# Shaping a nanobody against phage protein Gp37/Gp68

The target is phage protein Gp37/Gp68 from Dyadobacter koreensis.

Target sequence: MIVCEPLLERIDLSPYLGDWVESVTVGGESGDEARLCNYNWVLDIRRQCIEADVPFRFKQTGANFVKDGRQYQIKRAIQHAQARKASINTEKRGID

Starting nanobody, numbered sequentially rather than by an antibody scheme: EVQLVESGGGLVQAGGSLRLSCVASGILVLSSNLAWYRQPPGNERDWVATIQRDNIVYADSVKGRFTVSRDNAKNTLYLQMNSLEPEDTATYYCWDNRRNIWGQGTLVTVSS

Modelled complex:
Amino acid sequence: MIVCEPLLERIDLSPYLGDWVESVTVGGESGDEARLCNYNWVLDIRRQCIEADVPFRFKQTGANFVKDGRQYQIKRAIQHAQARKASINTEKRGID
Amino acid sequence: EVQLVESGGGLVQAGGSLRLSCVASGILVLSSNLAWYRQPPGNERDWVATIQRDNIVYADSVKGRFTVSRDNAKNTLYLQMNSLEPEDTATYYCWDNRRNIWGQGTLVTVSS
């Protein structure tokens, strides 16, 4: 399993993605001093995972999150729920 | 008590450069979570960049063309805008995330 938490920049995971990788999990930084996470970085990792047939999971947003041209302060209590609401998690192909 | 005052806007030709300033009072730029936004005519405000201590993050549309910096002695945040395009025409705002305080904005017009 590859864990990108906290996700603090756009990352190219493609050299590390293959059949041996069980899944990729991404999330932002929590807390009052949390550094920013950008939804576009999350989606870029998701695209890479789909191309490599590796399951992708968006675990939580972090406390400072940018989406659709806006920066949000997201309370810890809802960071996981907001990530689930995005509905972007994926499964390995051929799993019914 | 907390104020953000933008300046440095104006008319500039496409391909040109401009530096915006945001002078802060009542907070320290060094220790604050600050952002630049812009509002194109007739559109919503759109996030441009954020600075938190040493961490600076840019919107994809401006990355590589715009640079955020600060002068702690002057308590001032800067936005250096290079390779300007007509689509960069907007009122530019400085924003304090924690306090949800905006400056009055400074107009940038990029002509073809």

All structures and binding effects described here are computed predictions, not measurements.

## CDR2 and the target's E33 to W41 stretch

Q: Binder N55, in CDR2, rests against target R35, while binder R98, in CDR3, has no steady partner. What does N55V/R98G do to the strength of the complex?

A: It is predicted to weaken it greatly, leaving no reliable binding pose. Losing a polar amide beside the target's arginine may matter, but either replacement could be responsible. The starting nanobody remains the working design.

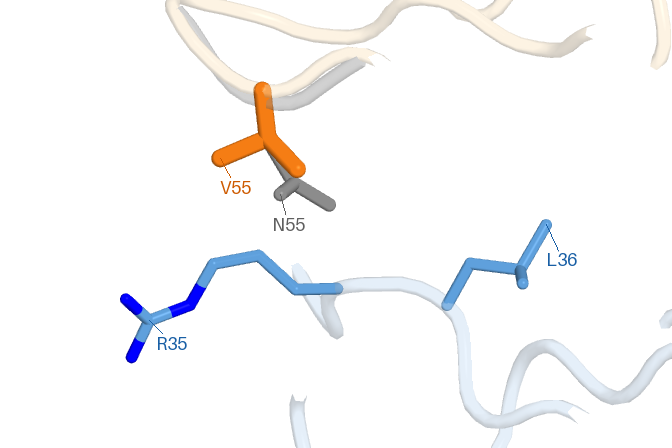
N55V overlaid on the earlier pose near target R35 and L36, with the old side chain gray, the new one orange and target residues blue. Dashes in these pictures mark polar contacts in a single prediction; the text goes by what most predictions agree on, which may be fewer bonds.

Q: Binder V57 sits against target L36 and W41. Is this binder improved by V57P?

A: It appears not; predicted binding worsens sharply, and no convincing complex forms. Proline restricts the backbone and removes its NH, which may distort CDR2 beside this hydrophobic patch.

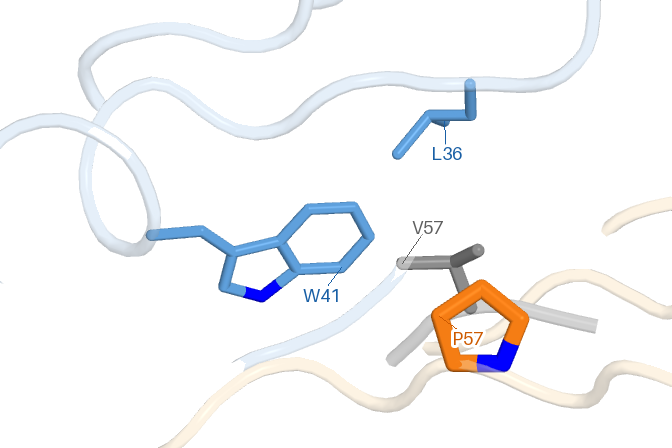
V57P with target L36 and W41.

Q: Binder Q52 hydrogen-bonds to the backbone of target A34, and binder N55 touches target R35. What's Q52A/N55E likely to do to binding?

A: Likely diminish it severely. The binder's placement becomes uncertain. Alanine cannot make the side-chain hydrogen bond, and offering the target's arginine an opposite charge apparently does not compensate.

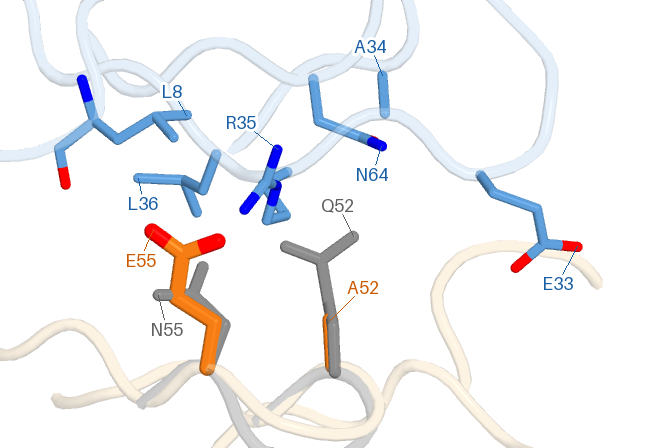
Q52A/N55E overlaid on the earlier pose near target A34, R35 and L36.

Q: Binder R53 forms a salt bridge with target E33, and binder N97 grazes target N64, Q71 and Q73. Is R53N/N97K better, worse or the same as the working design?

A: Far worse in the prediction, with no dependable pose. Losing the salt bridge is a plausible cause, although the new lysine may also fit poorly.

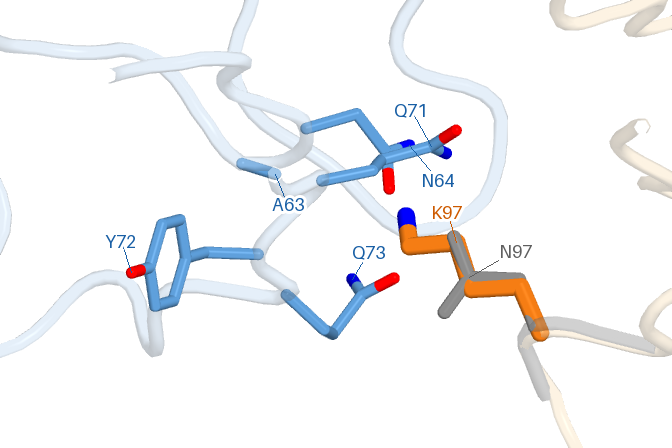
N97K overlaid on the earlier pose near target N64, Q71 and Q73.

Q: Binder R53 pairs with target E33, while binder R98 makes no lasting contact. Is R53T/R98M expected to enhance or reduce affinity?

A: It is expected to reduce it greatly, and no clear binding mode emerges. Removing both positive charges may lessen attraction to the acidic target loop carrying D32 and E33.

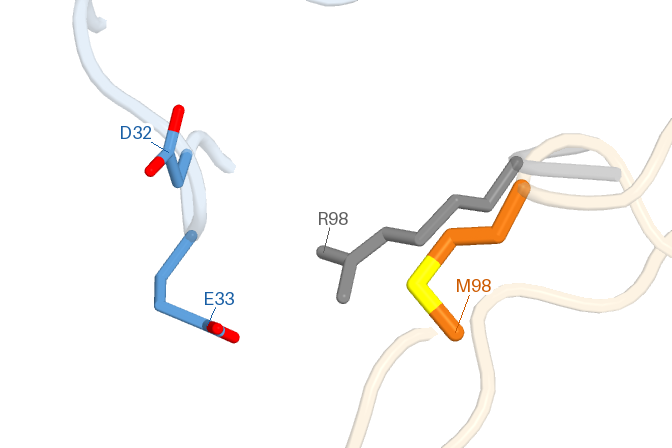
R98M overlaid on the earlier pose near target D32 and E33.

Q: Binder N55 lies against target R35. What does N55W alone do to the strength of the complex?

A: It weakens the modelled complex drastically, leaving the pose unresolved. Tryptophan can stack on arginine, but here its large, rigid ring is probably hard to accommodate.

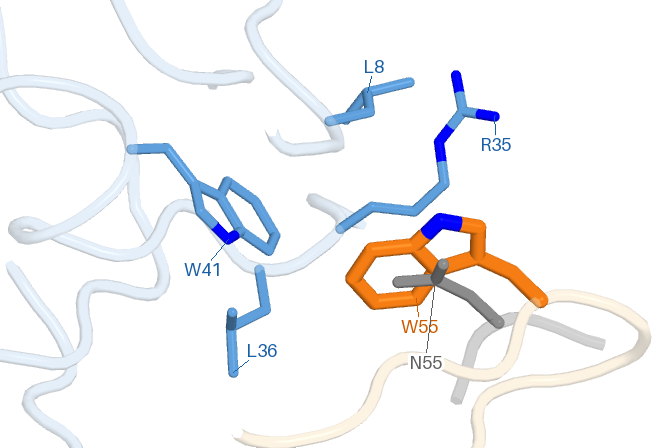
N55W with target L8, R35, L36 and W41.

Q: Binder Q52 bonds to the backbone of target A34, and binder R53 pairs with target E33. Is this binder improved by Q52L/R53M?

A: It appears not; computed binding is much worse, with no settled pose. These side chains can supply neither the hydrogen bond nor the salt bridge, though the trial cannot show which loss matters.

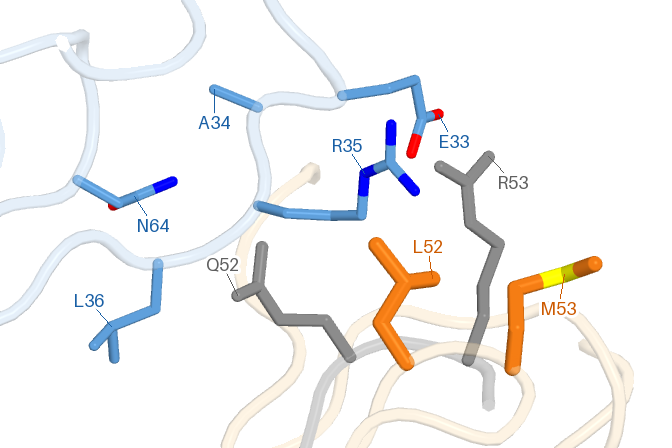
Q52L/R53M with target E33, A34, R35 and N64.

Q: Binder T50 touches target L36 and Q71, hydrogen-bonding to the latter, and binder R53 bridges to target E33. What's T50S/R53K likely to do to binding?

A: Likely diminish it greatly; the prediction gives no trustworthy complex. The hydroxyl and the positive charge both survive, which suggests that threonine's methyl group, arginine's reach and shape, or both are important.

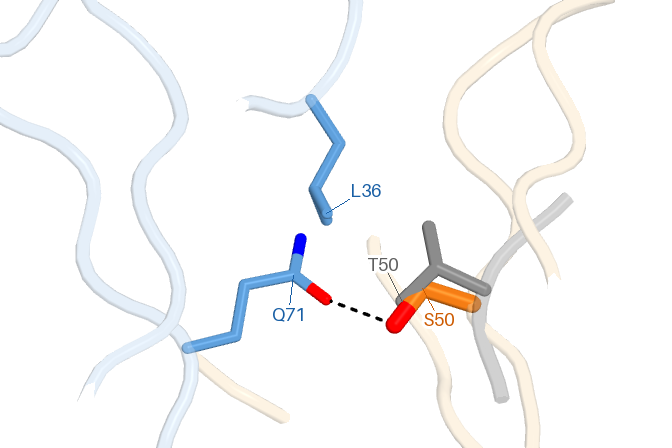
T50S with target L36 and Q71.

Q: Binder V57 contacts target L36 and W41, while binder R98 has no consistent partner. Is V57F/R98K better, worse or the same as the working design?

A: Much worse, as predicted, and the binder cannot be placed reliably. Phenylalanine may be too bulky for the space valine occupies, though its effect is not isolated.

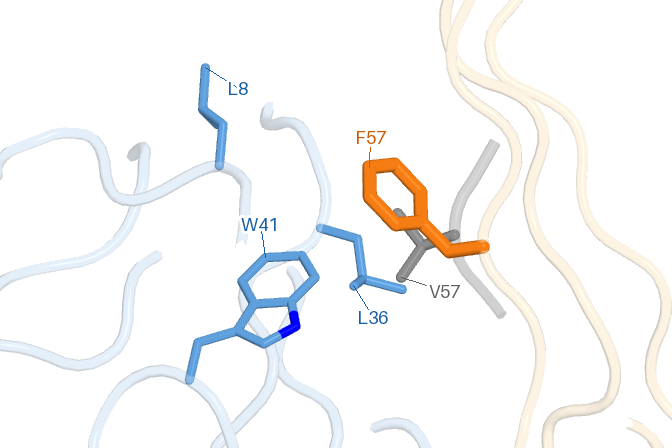
V57F with target L8, L36 and W41.

## The loops facing target N64, Q71 and L36

Q: Binder N97, in CDR3, only brushes target N64, Q71 and Q73. Is N97Q expected to enhance or reduce affinity?

A: It is expected to enhance it. Binder Q97 hydrogen-bonds to target N64 and Q71. An extra methylene probably brings the same amide group within reach of these polar strand residues. N97Q enters the working design.

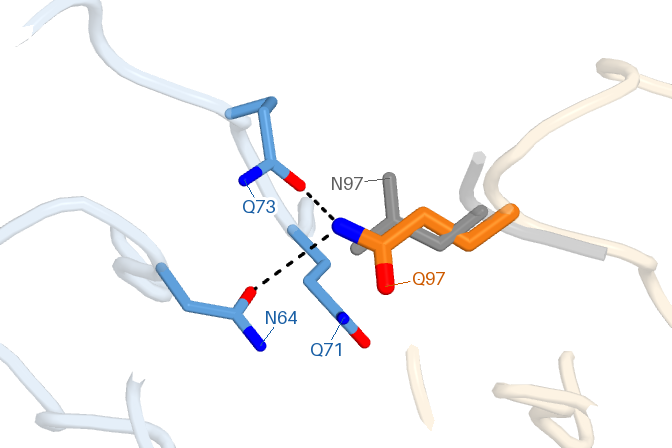
N97Q with target N64, Q71 and Q73.

Q: Binder V57 still leans on target L36 and W41. What does V57A do to the strength of the complex?

A: It is predicted to weaken it severely, with no well-defined pose. In this version of the binder, valine's methyl groups may supply hydrophobic contact that nothing else makes up for.

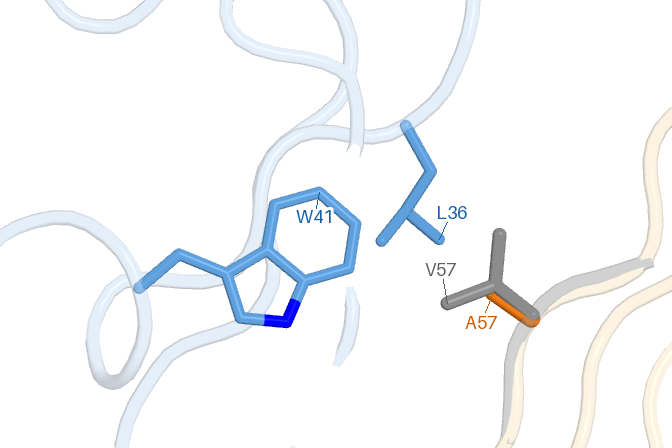
V57A overlaid on the earlier pose near target L36 and W41.

Q: Binder L28, in CDR1, has no steady target contact, and binder N55 touches target R35. Is this binder improved by L28S/N55Q?

A: It appears not; predicted binding worsens. Binder S28 stays unengaged, while Q55 hydrogen-bonds to the backbone of target L8 and L36 and rests on target R35 and L36. Binder Q52 loses a bond to the target backbone at L36 and gains one at E33, and binder R98 gains a salt bridge with target E33. These contacts do not explain the decline.

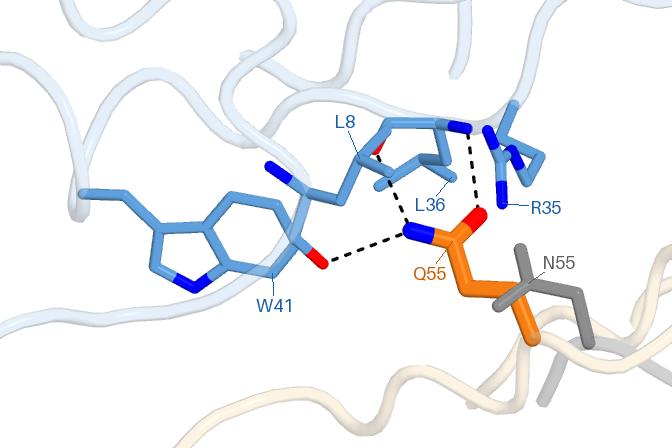
N55Q with target L8, R35, L36 and W41.

Q: Binder V57 meets target L36 and W41, and binder Q97 bonds to target N64 and Q71. What's V57F/Q97H likely to do to binding?

A: Likely diminish it sharply, with no credible pose predicted. Both variants carrying F57 fare badly, which is consistent with crowding, but histidine may also fail to reproduce glutamine's hydrogen bonds.

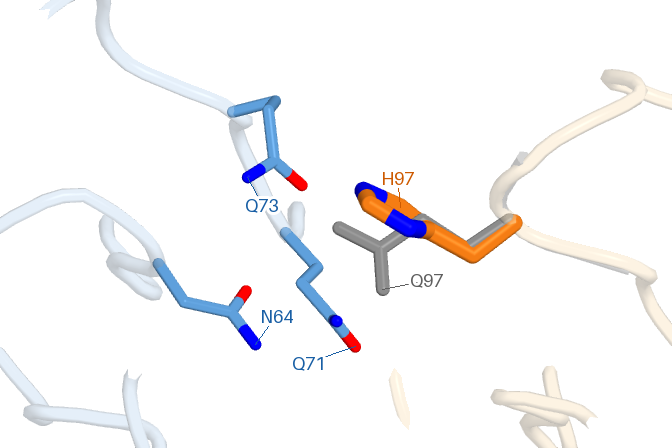
Q97H overlaid on the earlier pose near target N64, Q71 and Q73.

Q: In the working design, binder Q52 hydrogen-bonds to target N64 and the backbone of target A34 and L36, while binder N55 touches target R35. Is Q52I/N55Q better, worse or the same for binding?

A: Better, by prediction. Binder I52 nestles against target R35 and N64, and binder Q55 again bonds to the backbone of target L8 and L36. Target R35 gains a salt bridge with binder D54 and contact with binder R53, despite the latter's like charge. Target Q71 loses its packing with binder T50 and its bond to binder Q97.

Since Q55 makes the same contacts in the L28S/N55Q trial, its value probably depends on its neighbors: isoleucine may complement it by not competing for the target backbone. Both replacements join the working design.

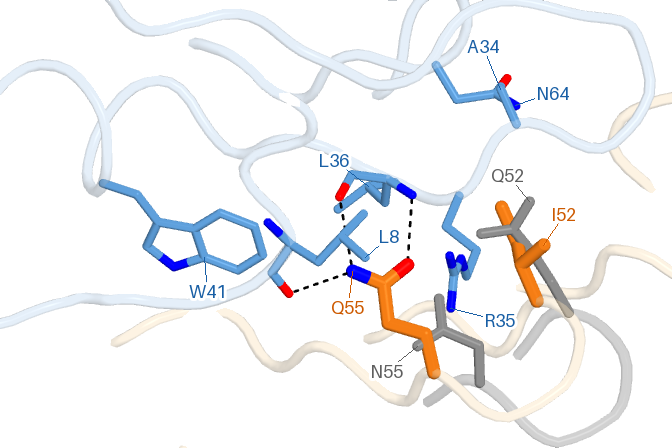
Q52I/N55Q with target L8, A34, R35, L36 and N64.

Q: Binder L28 still lacks a steady partner, and binder V57 contacts target L36 and W41. Is L28S/V57A expected to enhance or reduce affinity?

A: It is expected to enhance it. Binder A57 touches only target W41, and binder S28 makes no stable contact, so the contacts offer no clear reason for the gain. Both replacements appear in earlier losing variants. Perhaps binder Q55, now covering target L36, makes a smaller residue at 57 acceptable. The pair is carried forward, with neither credited alone.

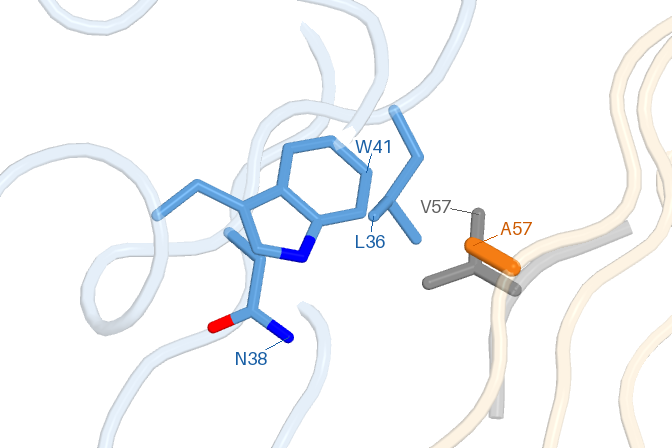
V57A with target L36, N38 and W41.

## Around target R35 and Q71

Q: Binder T50 rests on target L36 and hydrogen-bonds to target Q71, while binder D54 forms a salt bridge with target R35. What does T50S/D54S do to the strength of the complex?

A: It weakens it in the prediction. Binder S50 keeps the hydrogen bond but loses the leucine contact, and binder S54 scarcely reaches target R35. The missing methyl group, the missing charge or both probably account for the loss.

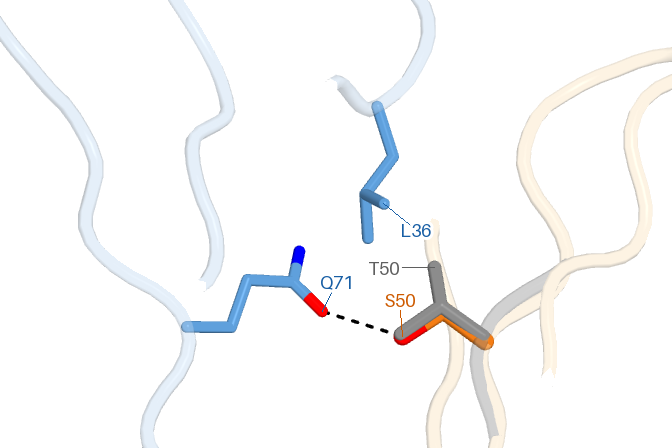
T50S with target L36 and Q71.

Q: Binder A35, in CDR1, just grazes target Q71, while binder W95, in CDR3, presses against it. Is this binder improved by A35Y/W95H?

A: It appears not; modelled binding is far worse. Binder Y35 hydrogen-bonds to target N64, but binder H95 has no steady contact. Binder Y37 and T50 lose their bonds to target Q71, and binder W47 loses its packing against target G69. New salt bridges, from binder E44 to target R70 and binder R53 to target E33, do not compensate. The likely cost is disruption of the cluster around target Q71.

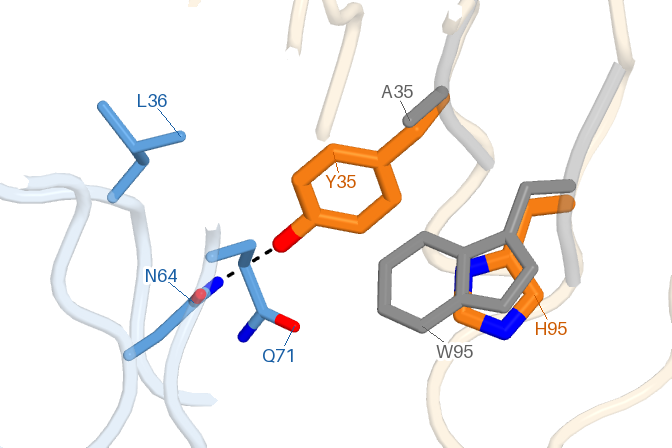
A35Y/W95H with target L36, N64 and Q71.

Q: Binder N33, in CDR1, lightly touches target N64, and binder I52 lies against target R35 and N64. What's N33V/I52V likely to do to binding?

A: Likely diminish it, according to the prediction. Binder V33 only skims target N64 and Q71, while binder V52 keeps target R35 but loses N64. Binder Q97 regains its bond to target Q71, and binder R98 loses one to the backbone of target D32. Valine may be too short at position 52, although N33V could contribute.

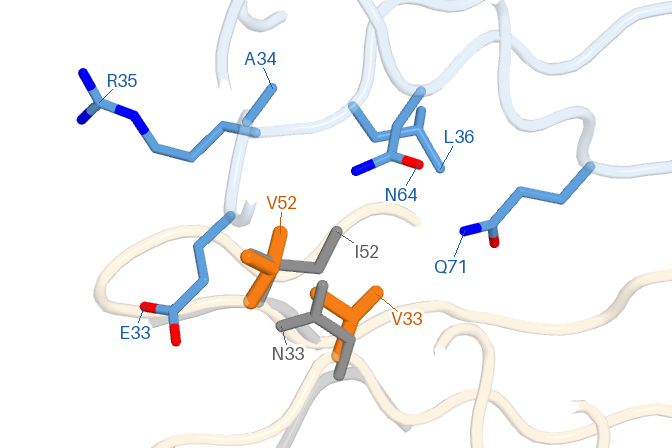
N33V/I52V with target R35, N64 and Q71.

## The whole interface

The best design carries L28S/Q52I/N55Q/V57A/N97Q. It is predicted to bind far better than the starting nanobody, and its interface is modelled with confidence.

Final sequence: EVQLVESGGGLVQAGGSLRLSCVASGISVLSSNLAWYRQPPGNERDWVATIIRDQIAYADSVKGRFTVSRDNAKNTLYLQMNSLEPEDTATYYCWDQRRNIWGQGTLVTVSS

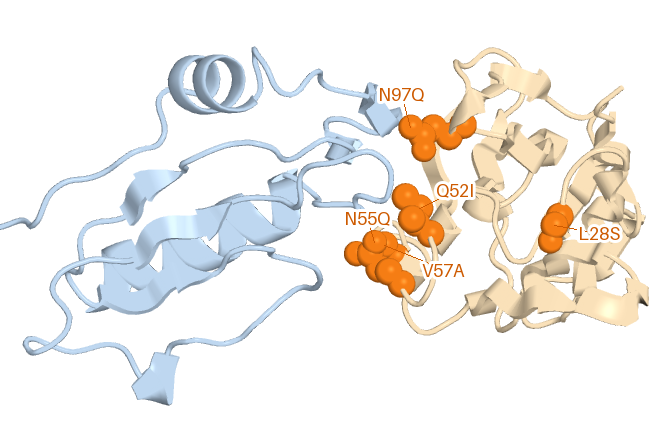
The final complex, with the target pale blue, the binder pale orange and side chains that differ from the start as orange spheres.

Along the target's strands, the predictions favor aromatic packing combined with hydrogen bonds. Binder W95 rests on target Q71, binder T50 bonds to that residue, and binder Y37 bonds to its backbone. Glutamine at binder position 97 reaches target N64 and is the only replacement that helps when tried alone. In the framework, binder W47 covers target L36, V66 and G69, and binder D60 engages target R10 and N40. Like Y37, these are never varied, so their importance is inferred from contacts.

Along the target's loop from D32 to L36, the predictions favor isoleucine at binder position 52 for packing, together with glutamine at 55 for bonds to the target backbone. They also favor keeping the surrounding charges: in the final model, binder R53 pairs with target E29, binder D54 with target R35, and binder R98 with target E33. Those charges are only changed in paired replacements, so their individual worth is uncertain. Binder position 57 suits a small nonpolar side chain against target W41, with alanine favored only in the design that also has I52, Q55 and S28.

The predictions disfavor tryptophan at binder position 55 and proline at 57. With less certainty about the individual cause, they also disfavor phenylalanine at 57, trimming T50 or I52, replacing R53 or D54, and disturbing the binder residues gathered around target Q71.